User: The target is human trafficking protein particle complex subunit 6B: MADEALFLLLHNEMVSGVYKSAEQGEVENGRCITKLENMGFRVGQGLIERFTKDTARFKDELDIMKFICKDFWTTVFKKQIDNLRTNHQGIYVLQDNKFRLLTQMSAGKQYLEHASKYLAFTCGLIRGGLSNLGIKSIVTAEVSSMPACKFQVMIQKL

The starting 92-residue minibinder is: GKAREIAILRIIKQQLKDVVREAIEEDPDDEEAKKLLKEIEKIGDDDPDSLLKAAEKGMKNAKKKKNKRIGDEFDFVRLNILIIKEYVPLVN

Computed backbone of the complex, before any changes:
């Protein structure tokens, strides 16, 4: 059985490594977030390659988003997205009620400062996976109720 | 740096061997999995690309054997390899 503990360790090491050399401040925090998103983007591109080689089954955009919520999420997080909502106009909200990369954080106001850096890599993963499927997107995340979070995916049509 | 990278790659190499051993336990006649185990043993502690190829071979064999669970375990190790390839430049 593949060890999920290593995945969690590597994610924490990435976050720590990106912030270790950073100066404090809003501008430097934003650069660290972007760095984590870019790392996630490249990993997400690589991860999705398995699925594009073996299937040409996607009928439409919703079918792709369901795949992200089910197969892609299970590969990375060993569970599916708990709820997928859409306005049917290119905005999708993916809800994870117990997001694994947040479970080590305590509740309270300090999670607001720390949560974005622990969601950034995953935002990148989603964007990178979609990019390799030919879909450009903007992905943002927010904590709902620790450790629950939502990922908003806005599909860009050019 | 380099010492930490080697230590992590050794852990990943062990994860690959463990998944292959699980595959062999479920199907002792899986000669491709036995061959893969021997290939993994030869991979150096500084070669994430060969580990990645080994994980991909394991996924293809698991798909041929219709073993989704084992295939997903190889894919998870592949995820860790992709992550370590991003981590190494960060810490060097």
């Amino acid at each position: 059985m593949a060890d999920e503990a290593l995945f969690l360790l590597l994610h924490n090491e990435m976050v720590s490594g990106v912030y270790k050399s950073a100066e404090q401040g809003e501008v430097e925090n934003g650069r660290c977030i972007t760095k984590l998103e870019n790392m996630g983007f490249r990993v997400g591109q690589g991860l999705i390659e398995r699925f594009t080689k073996d299937t040409a089954r996607f009928k439409d955009e919703l079918d792709i988003m369901k795949f992200i919520c089910k197969d892609f999420w299970t590969t990375v997080f060993k569970k599916q997205i708990d709820n997928l909502r859409t306005n049917h106009q290119g905005i999708y909200v993916l809800q994870d009620n117990k997001f694994r990369l947040l479970t080590q954080m305590s509740a309270g106001k300090q999670y607001l400062e720390h949560a974005s850096k622990y969601l950034a890599f995953t935002c990148g993963l989603i964007r990178g996976g979609l990019s390799n499927l030919g879909i450009k997107s903007i992905v943002t995340a927010e904590v709902s109720s620790m450790p629950a979070c939502k990922f908003q995916v806005m599909i860009q049509k050019l | 740096g380099k010492a930490r990278e080697i230590a992590i790659l050794r852990i990943i190499k062990q994860q690959l061997k463990d998944v292959v051993r699980e595959a062999i336990e479920e199907d002792p006649d899986d000669e491709e999995a036995k061959k893969l185990l021997k290939e993994i043993e030869k991979i150096g502690d500084d070669d994430p690309d060969s580990l990645l190829k080994a994980a991909e071979k394991g996924m293809k064999n698991a798909k041929k054997k219709k073993n989704k669970r084992i295939g997903d375990e190889f894919d998870f190790v592949r995820l860790n390899i992709l992550i370590i390839k991003e981590y190494v430049p960060l810490v060097n």

Where do they meet?

Reply: The binder's fourth helix lies along a hydrophobic surface including target F7, L10, M14, V43 and L47, with its first and third helices at the edges. All structures and outcomes here are computed, not measured.

User: Binder N80 touches target L6, F7 and L10, while I83 touches target F7, L10, M14, V43 and F121. Would N80->L + I83->M make the binder better?

Reply: Probably, yes. This becomes the parent, the design to beat. L80 keeps the same neighbours and M83 adds target H11. Leucine likely suits these oily surroundings better than an amide, though either mutation could be responsible.

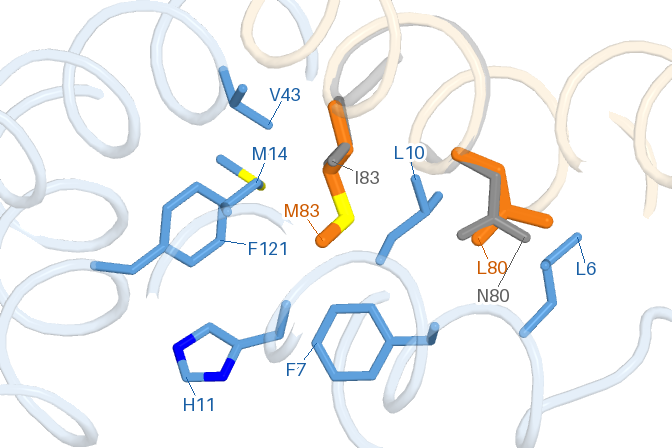
N80->L + I83->M near target F7, L10 and H11, with old side chains gray, new ones orange and target residues blue. Each close-up shows one of several predicted models, with close polar atoms joined by dashes; a bond that most other predictions lack is treated as absent in the text.

User: Binder Q15 hydrogen-bonds to target D3's backbone, R78 to those of target G46 and L47, and E39 has no steady partner. Would Q15->M + E39->A + R78->I make binding worse or better?

Reply: Slightly better, as predicted, and all three carry forward. M15 rests against target D3, I78 grazes target L47 and R50, and A39 stays away. Target R50 trades its salt bridge from binder D75 to E56, but no single cause stands out.

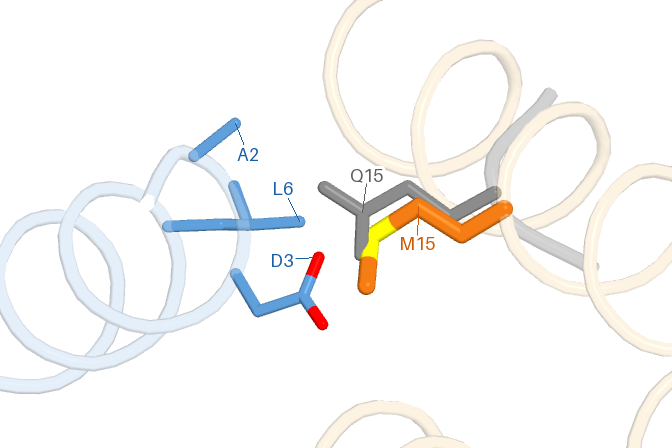
Q15->M beside target D3.

User: Binder M15 touches target D3; Y87 hydrogen-bonds to target E13 and touches M14. Rate M15->Q + Y87->W: helps, hurts, or neutral?

Reply: Neutral in the prediction, so the parent stays. Both positions keep their neighbours, although W87 lacks the hydrogen bond.

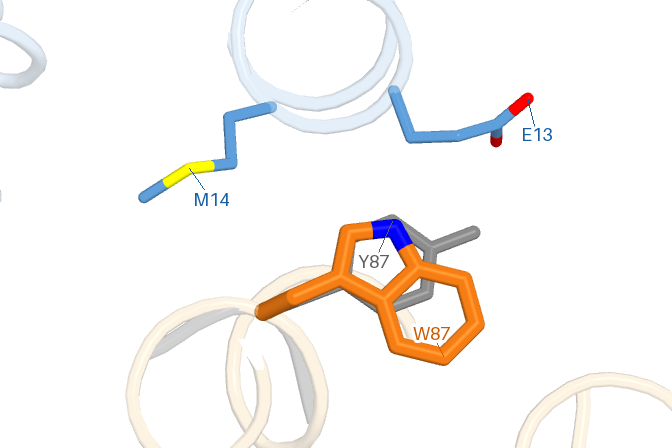
Y87->W beside target E13 and M14.

User: Binder M59 grazes target R50, and D75 lies against target F51. Weaker or stronger with M59->F + D75->L?

Reply: Predicted stronger, making this the parent. Both new side chains meet target F51, whose ring plausibly prefers hydrophobic company to a carboxylate. Binder K63 also gains a hydrogen bond to target K53's backbone.

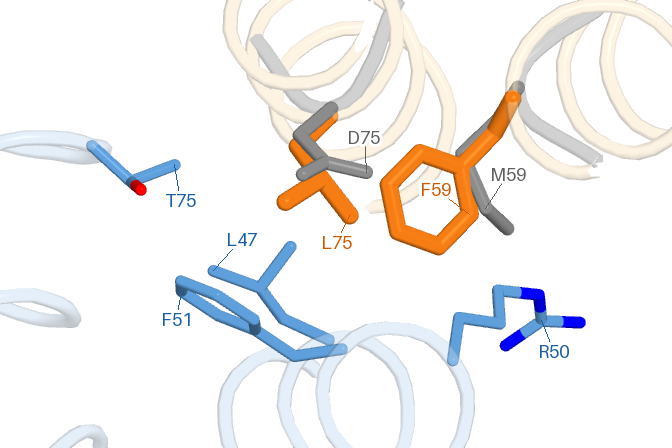
M59->F + D75->L near target R50 and F51.

User: On the first helix, binder I11 contacts target L6 and I12 only brushes it. Would I11->V + I12->M improve things?

Reply: Probably not; it looks unchanged, and the parent stays. M12 reaches target L6 as the shorter V11 withdraws, perhaps an even trade.

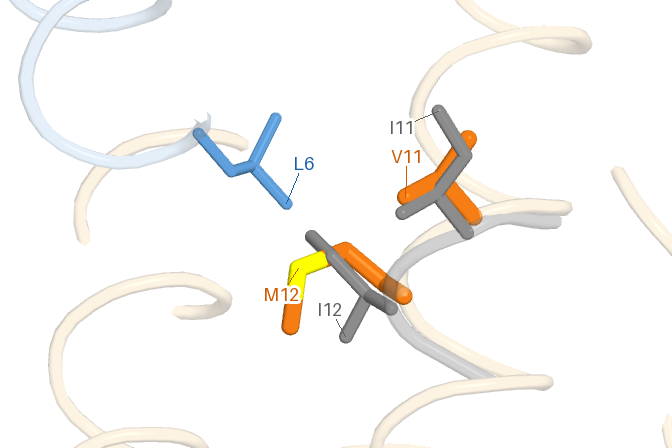
I11->V + I12->M beside target L6.

User: Binder I11, M15 and I84 touch target L6, D3 and L10, respectively. Would I11->M + M15->Q + I84->Y bind worse or better?

Reply: Slightly better in the model, so it becomes the parent. M11 holds target L6, Q15 regains its hydrogen bond to target D3's backbone, and Y84 hardly reaches target L10. That bond may contribute, but its effect isn't isolated.

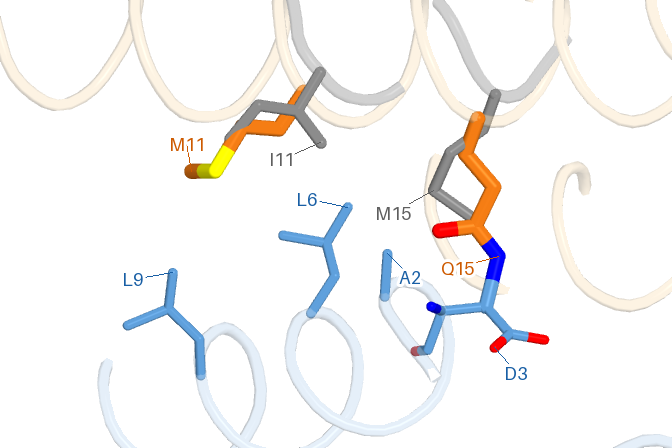
I11->M + M15->Q near target D3 and L6.

User: Binder I78 touches target R50; L82 meets target V43, G46 and L47; Y87 touches target L10 and hydrogen-bonds to E13. Does I78->E + L82->Y + Y87->F help, hurt, or neither?

Reply: It hurts predicted binding and is dropped. E78 forms a salt bridge with target R50, but binder E56 loses its own. Y82 loses target L47, and F87 loses target L10 and the hydrogen bond. Tyrosine may fit poorly at 82, though the blame can't be separated.

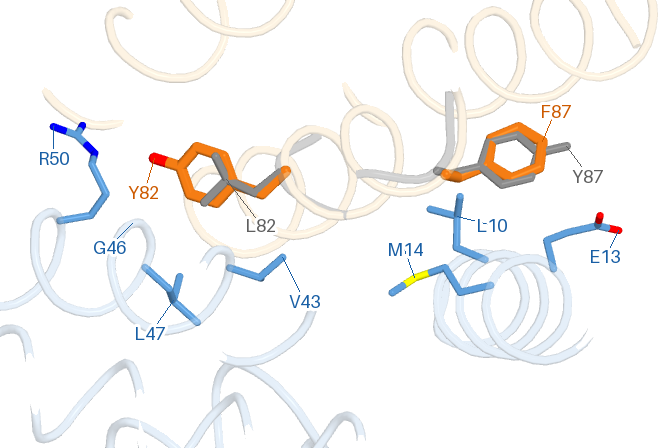
L82->Y + Y87->F near target E13, V43 and L47.

User: Binder K63 bonds to target K53's backbone, Y87 to target E13, and L90 covers target M14, G17, V18 and M39. Weaker or stronger with K63->R + Y87->N + L90->S?

Reply: Neither, by prediction; the parent stays. S90 loses its contacts, while R63 bonds to the backbone of target F51 and K53, and N87 to that of target L10. These hydrogen bonds may offset the lost packing.

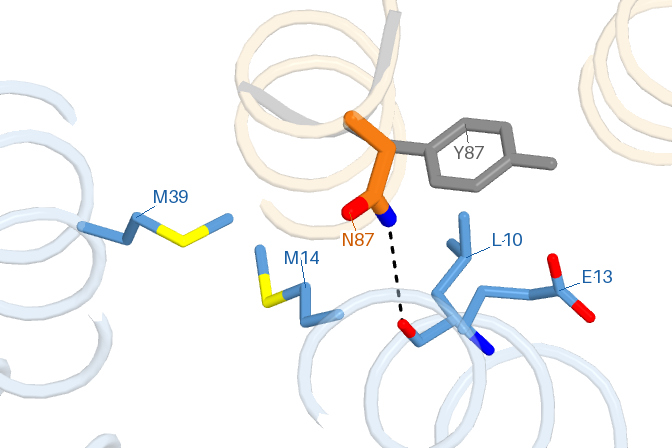
Y87->N near target L10, E13 and M14.

User: Binder E73 sits near the like-charged target D3, and Y87 meets target L10 and E13. Would E73->D + Y87->W be an improvement?

Reply: Probably not; it looks level and isn't kept. The shorter D73 skims target M1, A2 and K78, and W87 touches target E13 and M14. Any relief from repulsion brings no evident net gain.

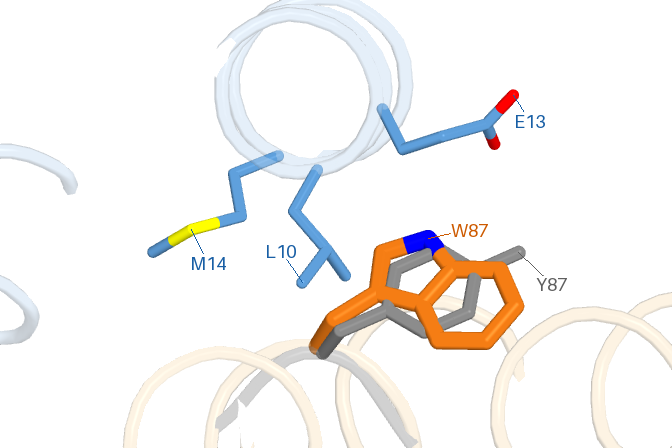
Y87->W near target L10, E13 and M14.

User: Binder D72 only brushes target T75. Added to that pair, would D72->R + E73->D + Y87->W be worse or better?

Reply: Neither is predicted, so the parent remains. D73 and W87 behave as before, and R72 just grazes target T74 and T75, probably too peripheral for its charge to matter.

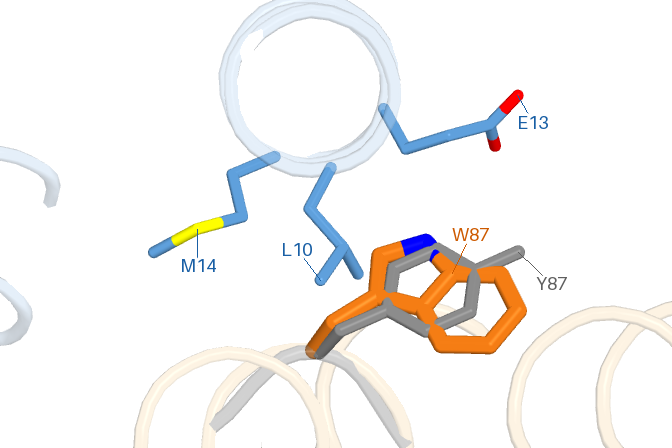
Y87->W with target L10, E13 and M14.

User: Binder R4 forms a salt bridge with target E13, Q15 bonds to target D3, and L52 grazes target R50. How does R4->Y + Q15->N + L52->E rate?

Reply: Neutral as modelled, and not kept. Y4 hydrogen-bonds to target E13 while binder Y87 stops doing so, N15 keeps the backbone bond, and E52 pairs with target R50. These look like comparable polar arrangements.

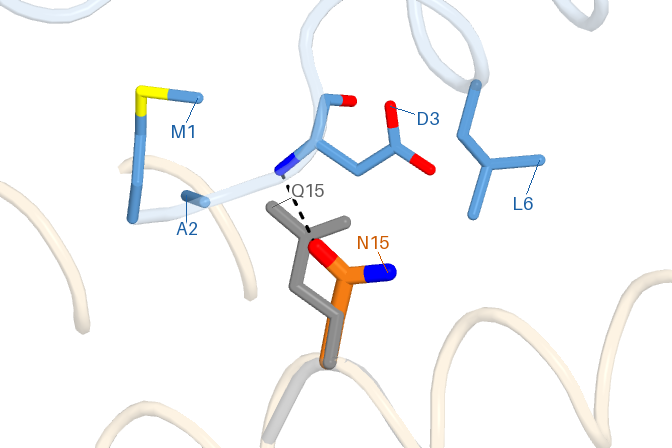
Q15->N near target D3 and L6.

User: Binder Q15 and K63 bond to the backbone at target D3 and K53. Weaker or stronger with Q15->Y + K63->E?

Reply: Neither, computationally; the parent holds. Y15 still hydrogen-bonds to target D3. E63 bonds to target T52 but approaches the negative D54, possibly cancelling any benefit.

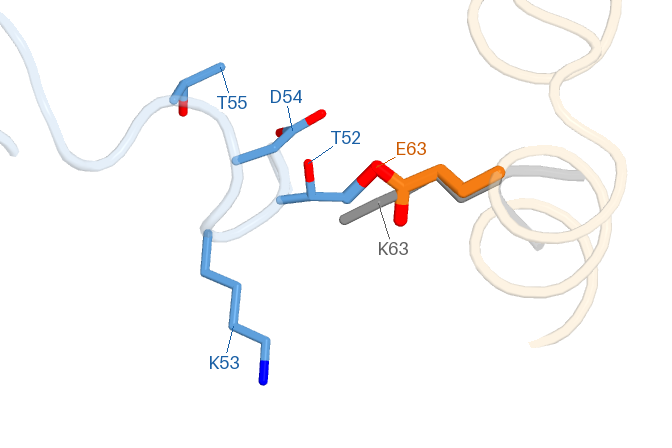
K63->E near target T52, K53 and D54.

User: Binder Q15 bonds to target D3, and Y87 to target E13. Would Q15->K + Y87->A make a better design?

Reply: Probably not; it looks slightly worse and is dropped. K15 forms a salt bridge with target D3, but A87 scarcely reaches the target. Lost packing at 87 may be the cost, since designs with tryptophan or asparagine there hold level, although other mutations accompany each.

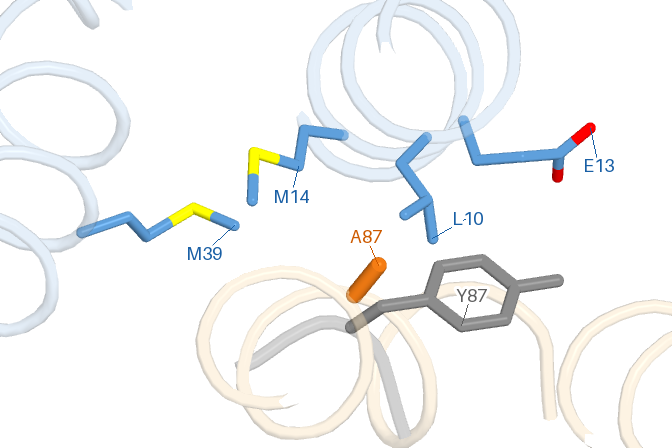
Y87->A near target L10, E13 and M14.

User: Binder R4 pairs with target E13, G44 sits in a loop without steady contact, and L79 touches target F7, L47 and V76. Would R4->L + G44->D + L79->F bind worse or better?

Reply: About the same is expected, so the parent stays. F79 additionally reaches target V43, F121 and L125, L4 loses the salt bridge, and D44 stays clear. Binder F76 also loses target F7, so gains and losses may balance.

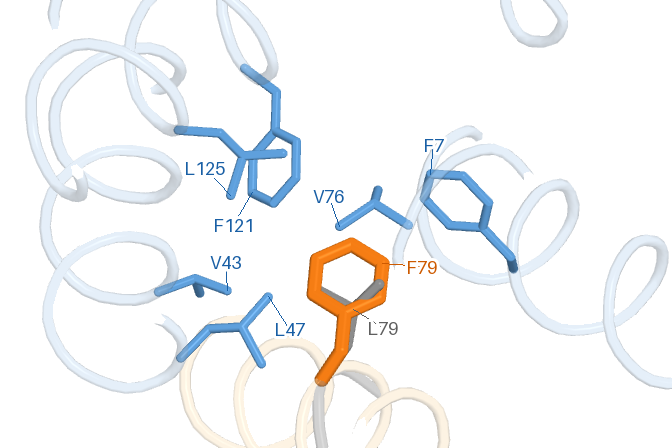
L79->F among target F7, V43, F121 and L125.

User: Which design is best overall?

Reply: It carries I11->M + E39->A + M59->F + D75->L + R78->I + N80->L + I83->M + I84->Y and ranks far above the start, with a confidently predicted interface: GKAREIAILRMIKQQLKDVVREAIEEDPDDEEAKKLLKAIEKIGDDDPDSLLKAAEKGFKNAKKKKNKRIGDEFLFVILLILMYKEYVPLVN

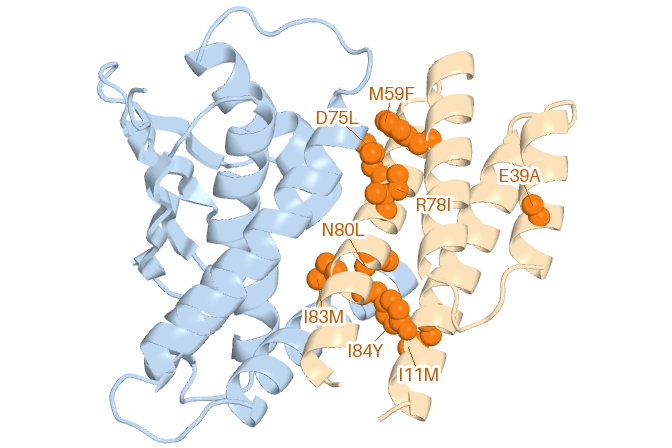
The final complex, with the target pale blue, the binder pale orange and side chains that differ from the start as orange spheres.

User: What does this target want from a binder?

Reply: The predictions favor a hydrophobic face on the fourth helix. Binder F76, L79, L80, L82 and M83 cover the surface around target F7, L10, V43 and L47. The clearest gains come from two binder pairs: L80 with M83, and F59 with L75, introduced beside target F51.

Polar partners line the rim: binder R4, E56 and E86 pair with target E13, R50 and R42, while binder Q15 and K63 bond to target backbone. Swaps tried at binder 4, 15 and 63 seem to matter little, and extra salt bridges guarantee nothing.

The predictions also favor a side chain at binder 87 that reaches the target, with no evident gain from tryptophan over tyrosine. They disfavor I78->E + L82->Y + Y87->F and, slightly, Q15->K + Y87->A.